The target was a NifU N-terminal domain-containing protein from Holophagaceae, a member of a family associated with iron-sulfur cluster assembly. The site lay on its helices and adjoining loops, where a strongly acidic stretch ran alongside exposed leucines, glycines and a few arginines.

Target sequence: MLPSSIGFRLVPGNFSPMKGADLHGRAQEGGCGHALDLWLKVEDGRVAAGSYTTDGCESFVICGSLVAHLVRGRTLQEAAAMDVEDVLEALGDGDDASYHSAELAVDALRDALANPWPAPGPRP

Starting antibody Fv: VH: EVQLQQSGAELVRPGASVKLSCTASGFTITNPAMHWVKQRPEQGLEWIGRIYPRRGTTRYAPKFQDKATITADTSSNTAYLQLSSLTSEDTAVYYCTRASFETGLAFAYWGQGTTLTVSS VL: DIQMTQTTSSLSASLGDRVTISCRASQDIADRLNWYQQKPDGTVKLLIYYADNLGSGVPSRFSGSGSGTDYSLTISNLEQEDIATYFCQQDLSKSRTFGGGTKLEIK

The predicted pose of the binder on its target:
């Protein structure tokens, strides 16, 4: 059993593009750097599901998975307020490489929320 | 083995301050956030706040913003909770706790608790 | 703040019973619900995280269920060591909040 390497961070099924997603965002490192894509499904003004892909190393996979899970249940406004420290708290790692990966994942989230649609209107 | 070892019981007078400690062992050198929780019998468990030790940044529940100060010393792997202007309302058991990689934000590891008694 | 309510403050049951402890959130918390066990000596242990995932070393007789605002902890085949107080807790918001606890006693 690998309890420290298994948890919701590595849940199968969210490492893929999302067919029928409501929002999509992408962030990329400068230069020849790696990219991370994030897809969100929105229901009743809240994030119902998230998925991601990345061509980066393990830290990008972990941070992408964390953002996709942590954003679930948040309103779009709450999701926009998610920051790097929220990801780092769940990650349990505070070195500079982890900060960078978390920053990229949060940037992809912010890009998804800045979708060319106006923010989805509230429905009573 | 992951352990959170808290300082011993404290008996203090009203108006004083106290500093409780929580030392981690069995971790890697990088820590997640360290949290503090208060327990009074009739009020159950209350989250006080947390520190992210690498950056020294803190977040507090509004109720504790002017009561508690959380600090950390990463070289000794120890978090601290300072409580000021003590009153009988501060009499409680105080726990330090943290999440794990597997459990996300859920508190997977707990210290044994420190009993604080504020009595004249 | 998101309020967490455990309407049953104490509960008595017999060894071998199936026990269900309820928790309600003041808003939809999207499965961001954890359960903790506090033994009489003050020891606290994570039982369930993210609504229905067992914590490390937790016996399979414990299970979590629910969604939205309503969540439950179920203990099948109650054992003497299950004497404890059980707390739910949400971690959706930045300020975590706990339910008031349900004290379980064995008849």
């Amino acid at each position: 059993m690998l309890p420290s390497s298994i948890g919701f961070r590595l849940v199968p099924g969210n490492f893929s593009p999302m067919k029928g997603a409501d929002l999509h965002g992408r962030a990329q490192e400068g230069g020849c750097g790696h990219a991370l894509d994030l897809w969100l499904k929105v229901e009743d003004g809240r994030v119902a599901a998230g998925s991601y892909t990345t061509d980066g190393c393990e830290s990008f996979v972990i941070c992408g998975s964390l953002v996709a899970h942590l954003v679930r249940g948040r309103t779009l406004q709450e999701a926009a307020a998610m920051d790097v420290e929220d990801v780092l708290e769940a990650l349990g790692d505070g070195d500079d490489a982890s900060y960078h990966s978390a920053e990229l994942a949060v940037d992809a989230l912010r890009d998804a929320l800045a979708n060319p649609w106006p923010a989805p209107g509230p429905r009573p | 083995e992951v352990q959170l070892q808290q300082s011993g019981a404290e008996l203090v007078r009203p108006g004083a301050s106290v500093k409780l400690s929580c030392t981690a062992s069995g971790f890697t050198i990088t820590n997640p956030a360290m949290h503090w929780v208060k327990q009074r019998p009739e009020q159950g468990l209350e989250w006080i706040g947390r520190i992210y030790p690498r950056r020294g940044t803190t977040r507090y529940a509004p109720k504790f913003q002017d009561k508690a100060t959380i600090t950390a010393d990463t070289s000794s792997n120890t978090a601290y909770l300072q409580l000021s202007s003590l009153t009988s309302e501060d009499t409680a058991v105080y726990y330090c706790t943290r999440a794990s990689f597997e459990t996300g934000l859920a508190f997977a590891y707990w210290g044994q608790g420190t009993t604080l008694t504020v009595s004249s | 703040d998101i309020q967490m309510t455990q309407t049953t403050s104490s509960l008595s049951a017999s060894l071998g019973d199936r026990v269900t402890i309820s928790c309600r959130a003041s808003q939809d918390i999207a499965d961001r619900l954890n359960w903790y066990q506090q033994k009489p000596d003050g020891t606290v242990k994570l039982l369930i995280y993210y609504a229905d995932n067992l914590g490390s070393g937790v016996p399979s007789r414990f299970s979590g269920s629910g969604s939205g605002t309503d969540y439950s902890l179920t203990i099948s085949n109650l054992e003497q060591e299950d004497i404890a107080t059980y707390f739910c807790q949400q971690d959706l918001s930045k300020s975590r909040t706990f339910g008031g606890g349900t004290k379980l006693e064995i008849k």

Residues were numbered sequentially along each chain, without a standard antibody scheme. All structures were computed, and every effect on binding was inferred from those models rather than measured. Each step was made on, and compared with, the current lead, initially the starting Fv.

## Step 1: Heavy-chain Y52K

The CDR-H2 replacement Y52K was predicted to be strongly deleterious. The tyrosine had packed against target L88, whereas the lysine variant could not be placed reliably on the target. Despite the acidic surroundings, a flexible, charged side chain was probably a poor substitute for a ring lying against leucine.

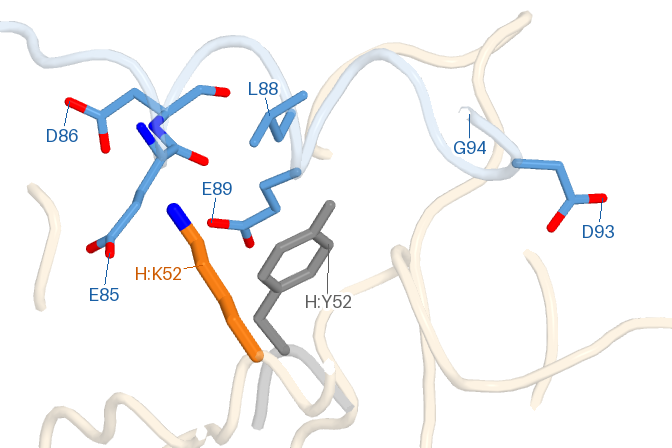
Heavy-chain Y52K near target E85, L88 and E89, with the old side chain gray, the new one orange and target residues blue. Here and below, any dashes link polar atoms that lie close in one sampled model; some don't hold up in repeat predictions, and the text doesn't count them.

## Step 2: Heavy-chain F101Y

In CDR-H3, F101Y was predicted to be deleterious. The phenylalanine had rested against target S5 and L91; tyrosine kept L91 but exchanged S5 for G92. Its hydroxyl found no hydrogen-bond partner, suggesting that this spot suited a wholly nonpolar ring.

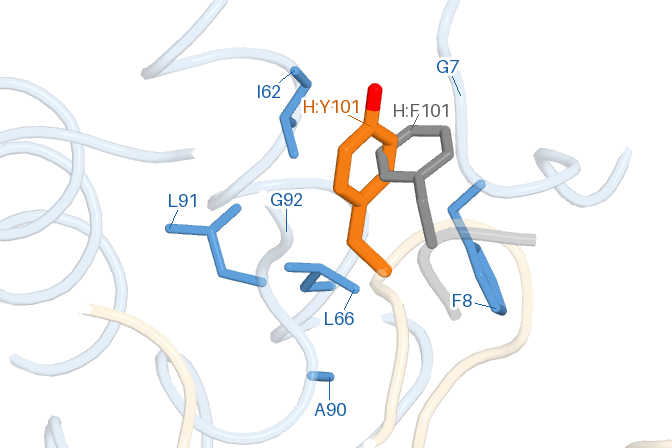
Heavy-chain F101Y with target F8, A90, L91 and G92.

## Step 3: Heavy-chain E102F

A deleterious effect was predicted for E102F, also in CDR-H3. The glutamate had lain against target I6, a plausible partner for phenylalanine, yet the variant yielded no dependable binding arrangement. The contacts did not explain why.

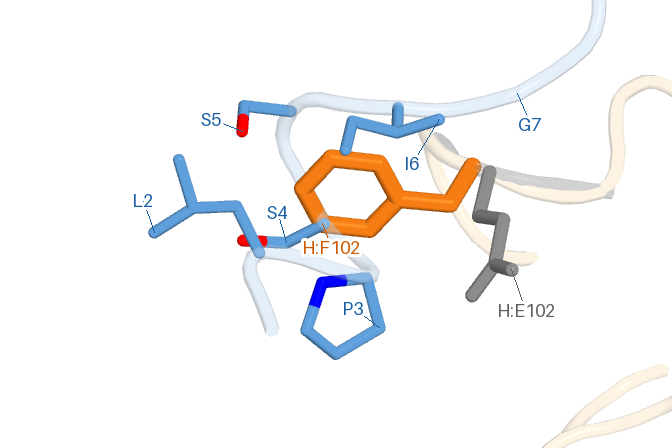
Heavy-chain E102F, overlaid on the earlier pose, near target S5, I6 and G7.

## Step 4: Heavy-chain R50D

Reversing a CDR-H2 charge with R50D was predicted to be strongly deleterious. The arginine had formed salt bridges with target E85 and E89, and without it the model settled on no convincing complex. Aspartate presumably replaced attraction to these glutamates with repulsion.

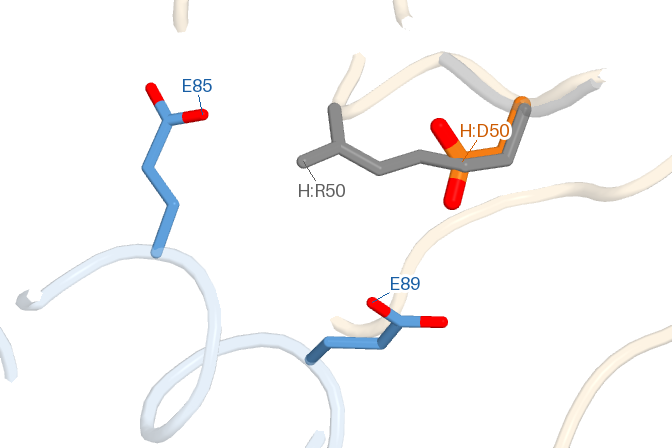
Heavy-chain R50D, overlaid on the earlier pose, beside target E85 and E89.

## Step 5: Heavy-chain R55P

R55P, in the same loop, was predicted to be strongly deleterious. The arginine had packed on target Y99, while the proline variant's position on the target was uncertain. Proline restricts the backbone and lacks an amide hydrogen, so it may have distorted CDR-H2 as well as removing that contact.

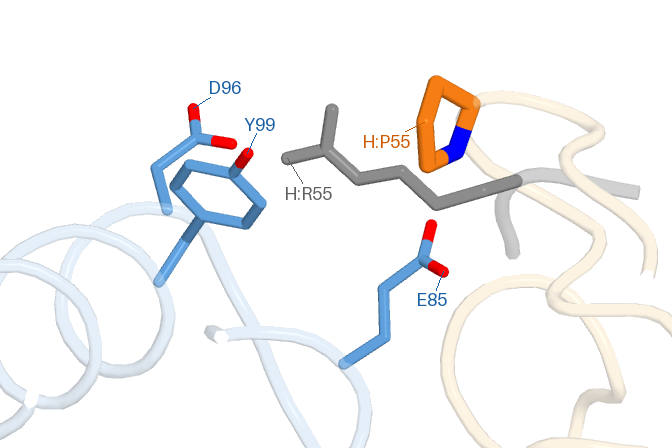
Heavy-chain R55P near target E85, D96 and Y99.

## Step 6: Heavy-chain A33F

The CDR-H1 replacement A33F was predicted to be beneficial and became the current lead. Alanine had reached only target E89, whereas phenylalanine also covered E85 and L88. The ring probably filled spare room over this helix, where the leucine and the glutamates' methylene groups offered nonpolar surface.

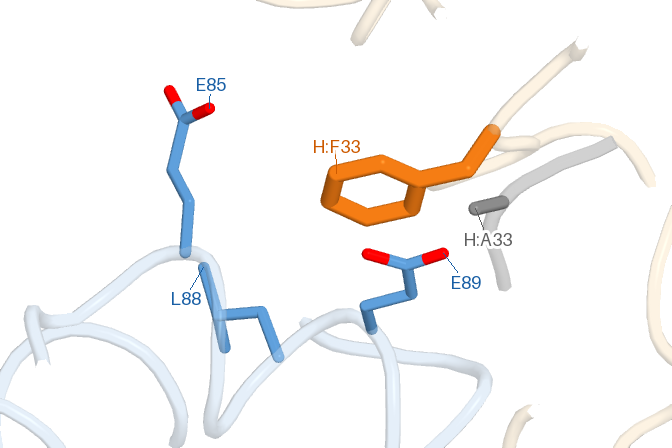
Heavy-chain A33F against target E85, L88 and E89.

## Step 7: Light-chain L92F

L92F, in CDR-L3, was predicted to be beneficial and was carried forward. Phenylalanine retained the leucine's packing on target G73 and its main-chain hydrogen bond to R74, and added packing against R74. A flat ring can lie well against glycine and arginine, which may explain the gain.

Heavy-chain contacts shifted too: R98 gained a salt bridge to target D93, R54 lost its contacts with target G94's backbone and D95, and F101 left target S5.

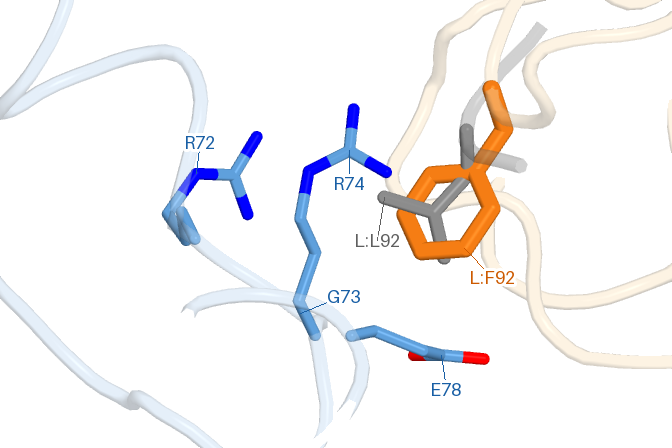
Light-chain L92F with target R72, G73, R74 and E78.

## Step 8: Heavy-chain R54S

Shortening a CDR-H2 side chain with R54S was predicted to be neutral, and the current lead stood. The arginine's packing and salt bridge with target D96 disappeared, and serine only grazed G94. Heavy-chain R98 also lost target D93, while heavy-chain P32 gained packing on target G92. The D96 pairing appeared dispensable, perhaps because water weakens exposed salt bridges.

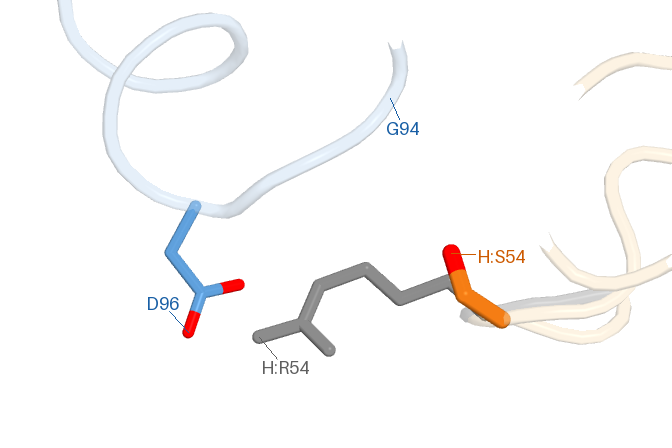
Heavy-chain R54S near target G94 and D96.

## Step 9: Light-chain F92R

For F92R in CDR-L3, the prediction was strongly deleterious. The ring's packing on target G73 and R74 and the main-chain hydrogen bond gave way to glancing contact with R72, G73 and R74. Unlike leucine or phenylalanine, arginine brought positive charge to an already basic loop and was probably repelled.

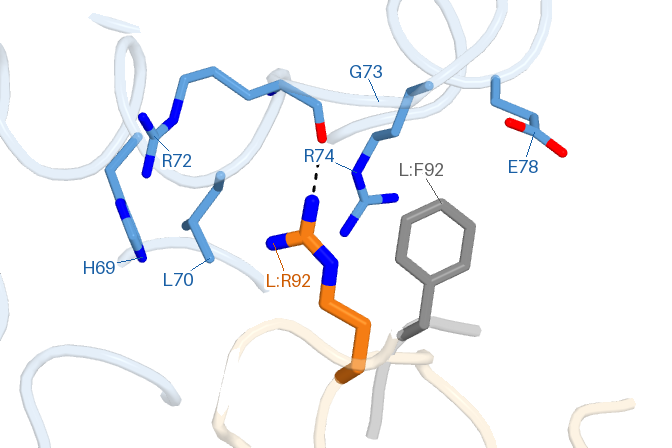
Light-chain F92R beside target R72, G73 and R74.

## Step 10: Heavy-chain A99R

The CDR-H3 replacement A99R was predicted to be neutral and was not kept. Alanine had made no consistent contact, whereas arginine packed on target E89 and hydrogen-bonded to its backbone. Heavy-chain L105 also reached target F8. Losses may have offset these gains: heavy-chain R98 and F101 left target D93 and I6, respectively, and light-chain R32 lost a hydrogen bond to the backbone of target H69.

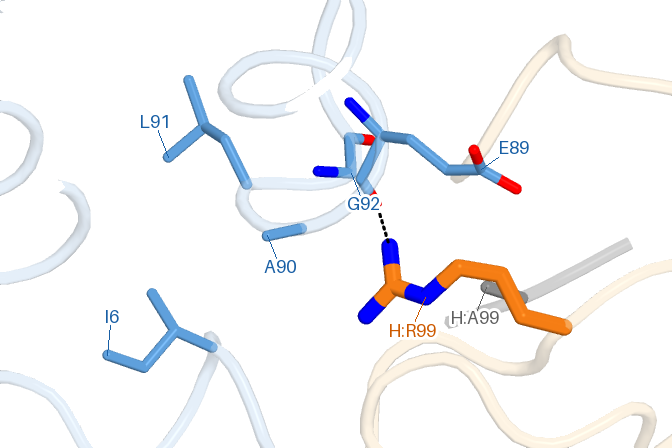
Heavy-chain A99R with target I6, E89, A90 and G92.

## Step 11: Heavy-chain P32K

P32K, in CDR-H1, was predicted to be beneficial and joined A33F and light-chain L92F in the current lead. Proline had merely brushed target G92 and D93, but lysine hydrogen-bonded to the G92 backbone. Heavy-chain N31 formed a backbone-to-backbone hydrogen bond with target G94, and heavy-chain Y52 both packed on G94 and bonded to its backbone, although heavy-chain R98 lost target D93.

Glycine leaves the backbone accessible to such bonds. The benefit could have come from the lysine itself, from freeing CDR-H1 of its proline, or from both.

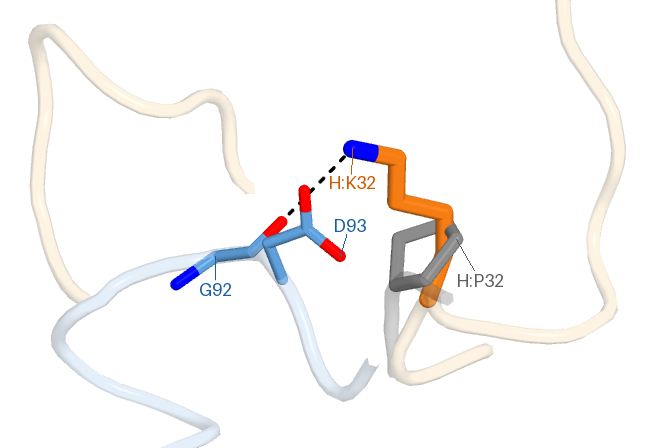
Heavy-chain P32K beside target G92 and D93.

## Step 12: Heavy-chain Y52F

Removing the hydroxyl in CDR-H2 with Y52F was predicted to be neutral, so tyrosine stayed. Phenylalanine preserved packing on target E85, L88 and G94 but lost Y99 and the hydrogen bond to G94, while heavy-chain K32 gained a salt bridge to target D93. Taken with Y52K on the starting design, this suggested that the ring mattered more than its hydroxyl.

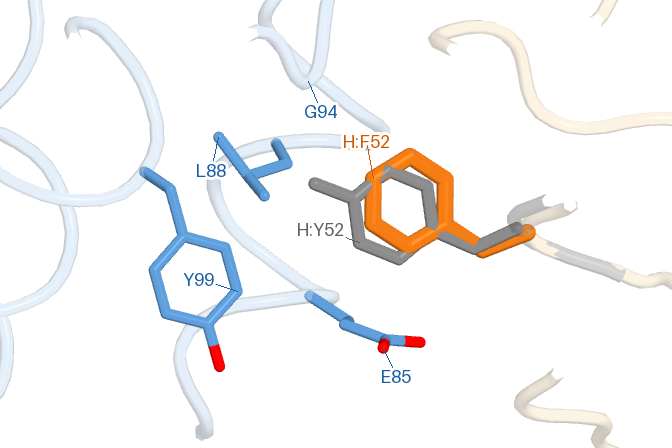
Heavy-chain Y52F with target E85, L88, G94 and Y99.

## Step 13: Light-chain R32G

A neutral effect was predicted for R32G in CDR-L1, leaving the current lead unchanged. Arginine had packed on target L70 but sat near the like charge of R74; glycine made no lasting contact. Lost packing and relieved repulsion may have cancelled out.

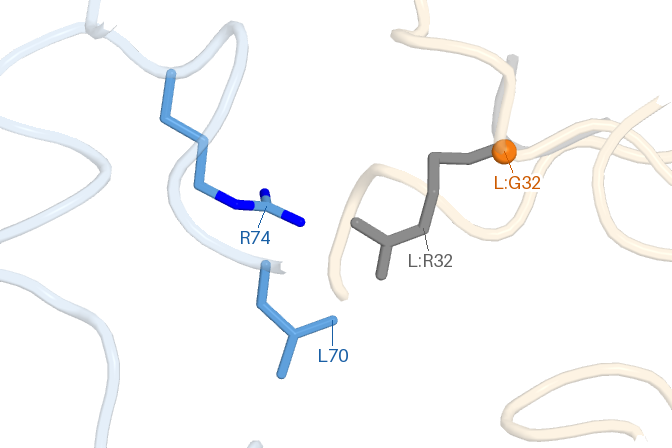
Light-chain R32G near target L70 and R74.

## Step 14: Light-chain A30Q

A30Q, also in CDR-L1, was predicted to be neutral and was not adopted. Glutamine packed on target R72 and G73, which alanine had only skimmed, and heavy-chain R59 gained a salt bridge to target E89. The contacts did not reveal why these additions brought no benefit.

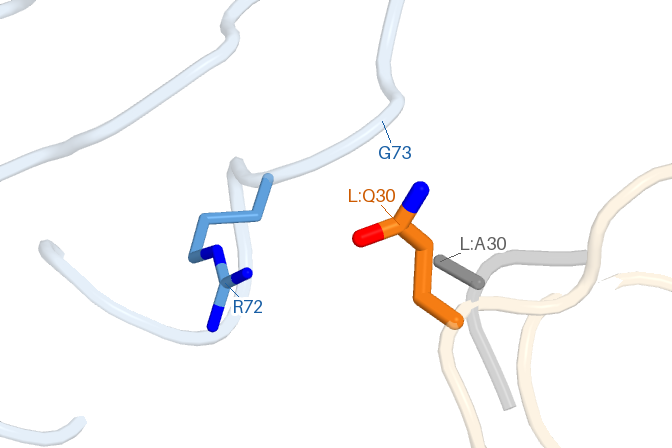
Light-chain A30Q beside target R72 and G73.

## Step 15: Heavy-chain F33S

In CDR-H1, F33S was predicted to be strongly deleterious. Serine kept target E89 but no longer reached E85 or L88. New packing by heavy-chain K32 on target G92, heavy-chain R50 on target E85 and light-chain F92 on target E78 did not compensate. A small polar group probably left the helix poorly covered.

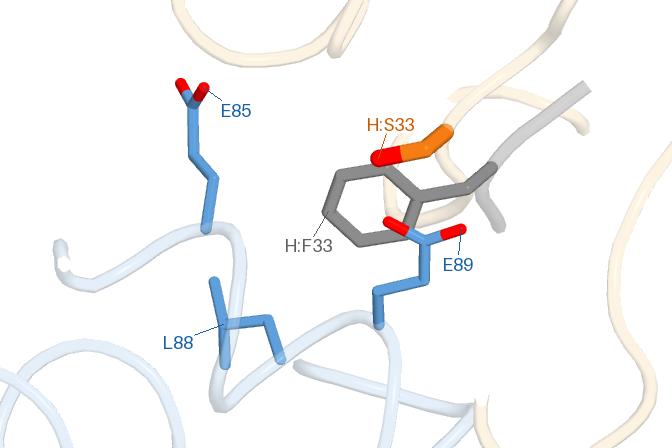
Heavy-chain F33S with target E85, L88 and E89.

## Step 16: Heavy-chain F33V

Valine at this position, F33V, was predicted to be deleterious. Like serine, it retained only target E89, with the same additions elsewhere. Its nonpolar character may have softened the penalty, but the short, branched side chain apparently lacked the necessary reach.

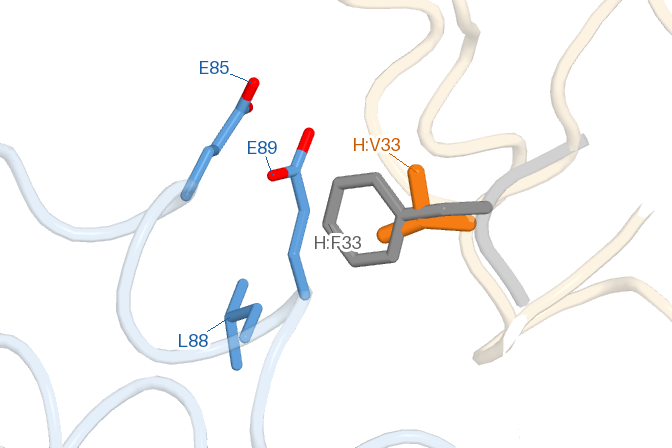
Heavy-chain F33V with target E85, L88 and E89.

## Step 17: Heavy-chain F33M

The replacement F33M was predicted to be neutral, and phenylalanine was retained. Methionine matched its packing on target E85, L88 and E89. Heavy-chain H35 lost its hydrogen bond to target E89, while heavy-chain R59 paired with that glutamate and light-chain Y50 packed on target R9. Across alanine, serine, valine, methionine and phenylalanine, nonpolar reach seemed to matter more than aromaticity.

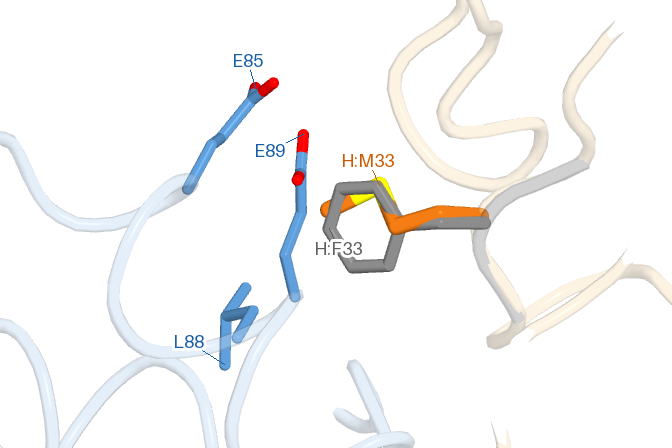
Heavy-chain F33M with target E85, L88 and E89.

## The resulting design

The best design overall carried heavy-chain P32K and A33F and light-chain L92F. Its interface was modelled with confidence, and it was predicted to bind far better than the starting Fv.

Final Fv: VH: EVQLQQSGAELVRPGASVKLSCTASGFTITNKFMHWVKQRPEQGLEWIGRIYPRRGTTRYAPKFQDKATITADTSSNTAYLQLSSLTSEDTAVYYCTRASFETGLAFAYWGQGTTLTVSS VL: DIQMTQTTSSLSASLGDRVTISCRASQDIADRLNWYQQKPDGTVKLLIYYADNLGSGVPSRFSGSGSGTDYSLTISNLEQEDIATYFCQQDFSKSRTFGGGTKLEIK

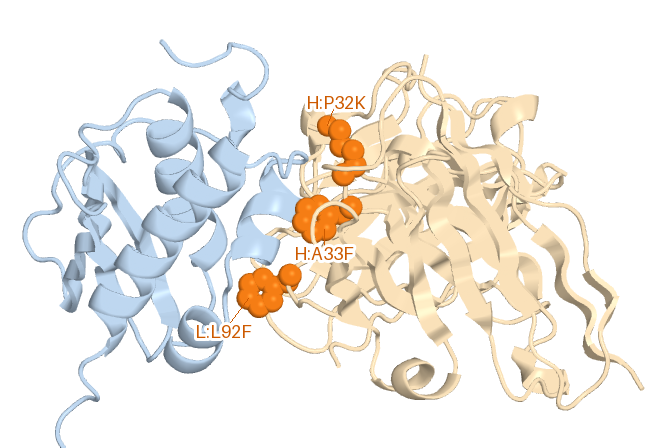
The final complex, with the target pale blue, the binder pale orange and side chains differing from the start as orange spheres.

The predictions favored a binder that met the target's acidic helix with both charge and nonpolar bulk. Heavy-chain R50 paired with target E85 and E89, and reversing its charge was poorly tolerated. Heavy-chain H35, T57 and R59 and light-chain K94 and R96 extended this polar network across target D83, E85, D86 and E89, although they were not varied. Over target L88, the models preferred a large nonpolar side chain at heavy-chain 33 and an aromatic ring at heavy-chain 52.

On the flanks, they favored lysine over proline at heavy-chain 32, facing the backbone of target G92, and phenylalanine both at heavy-chain 101, against target L91, and at light-chain 92, against target G73 and R74. The arginines at heavy-chain 54 and light-chain 32 appeared individually dispensable, and extra contacts alone did not ensure a gain. The predictions argued against short side chains at heavy-chain 33, lysine at 52, proline at 55, tyrosine at 101 and phenylalanine at 102, and against positive charge at light-chain 92, beside the target's basic loop.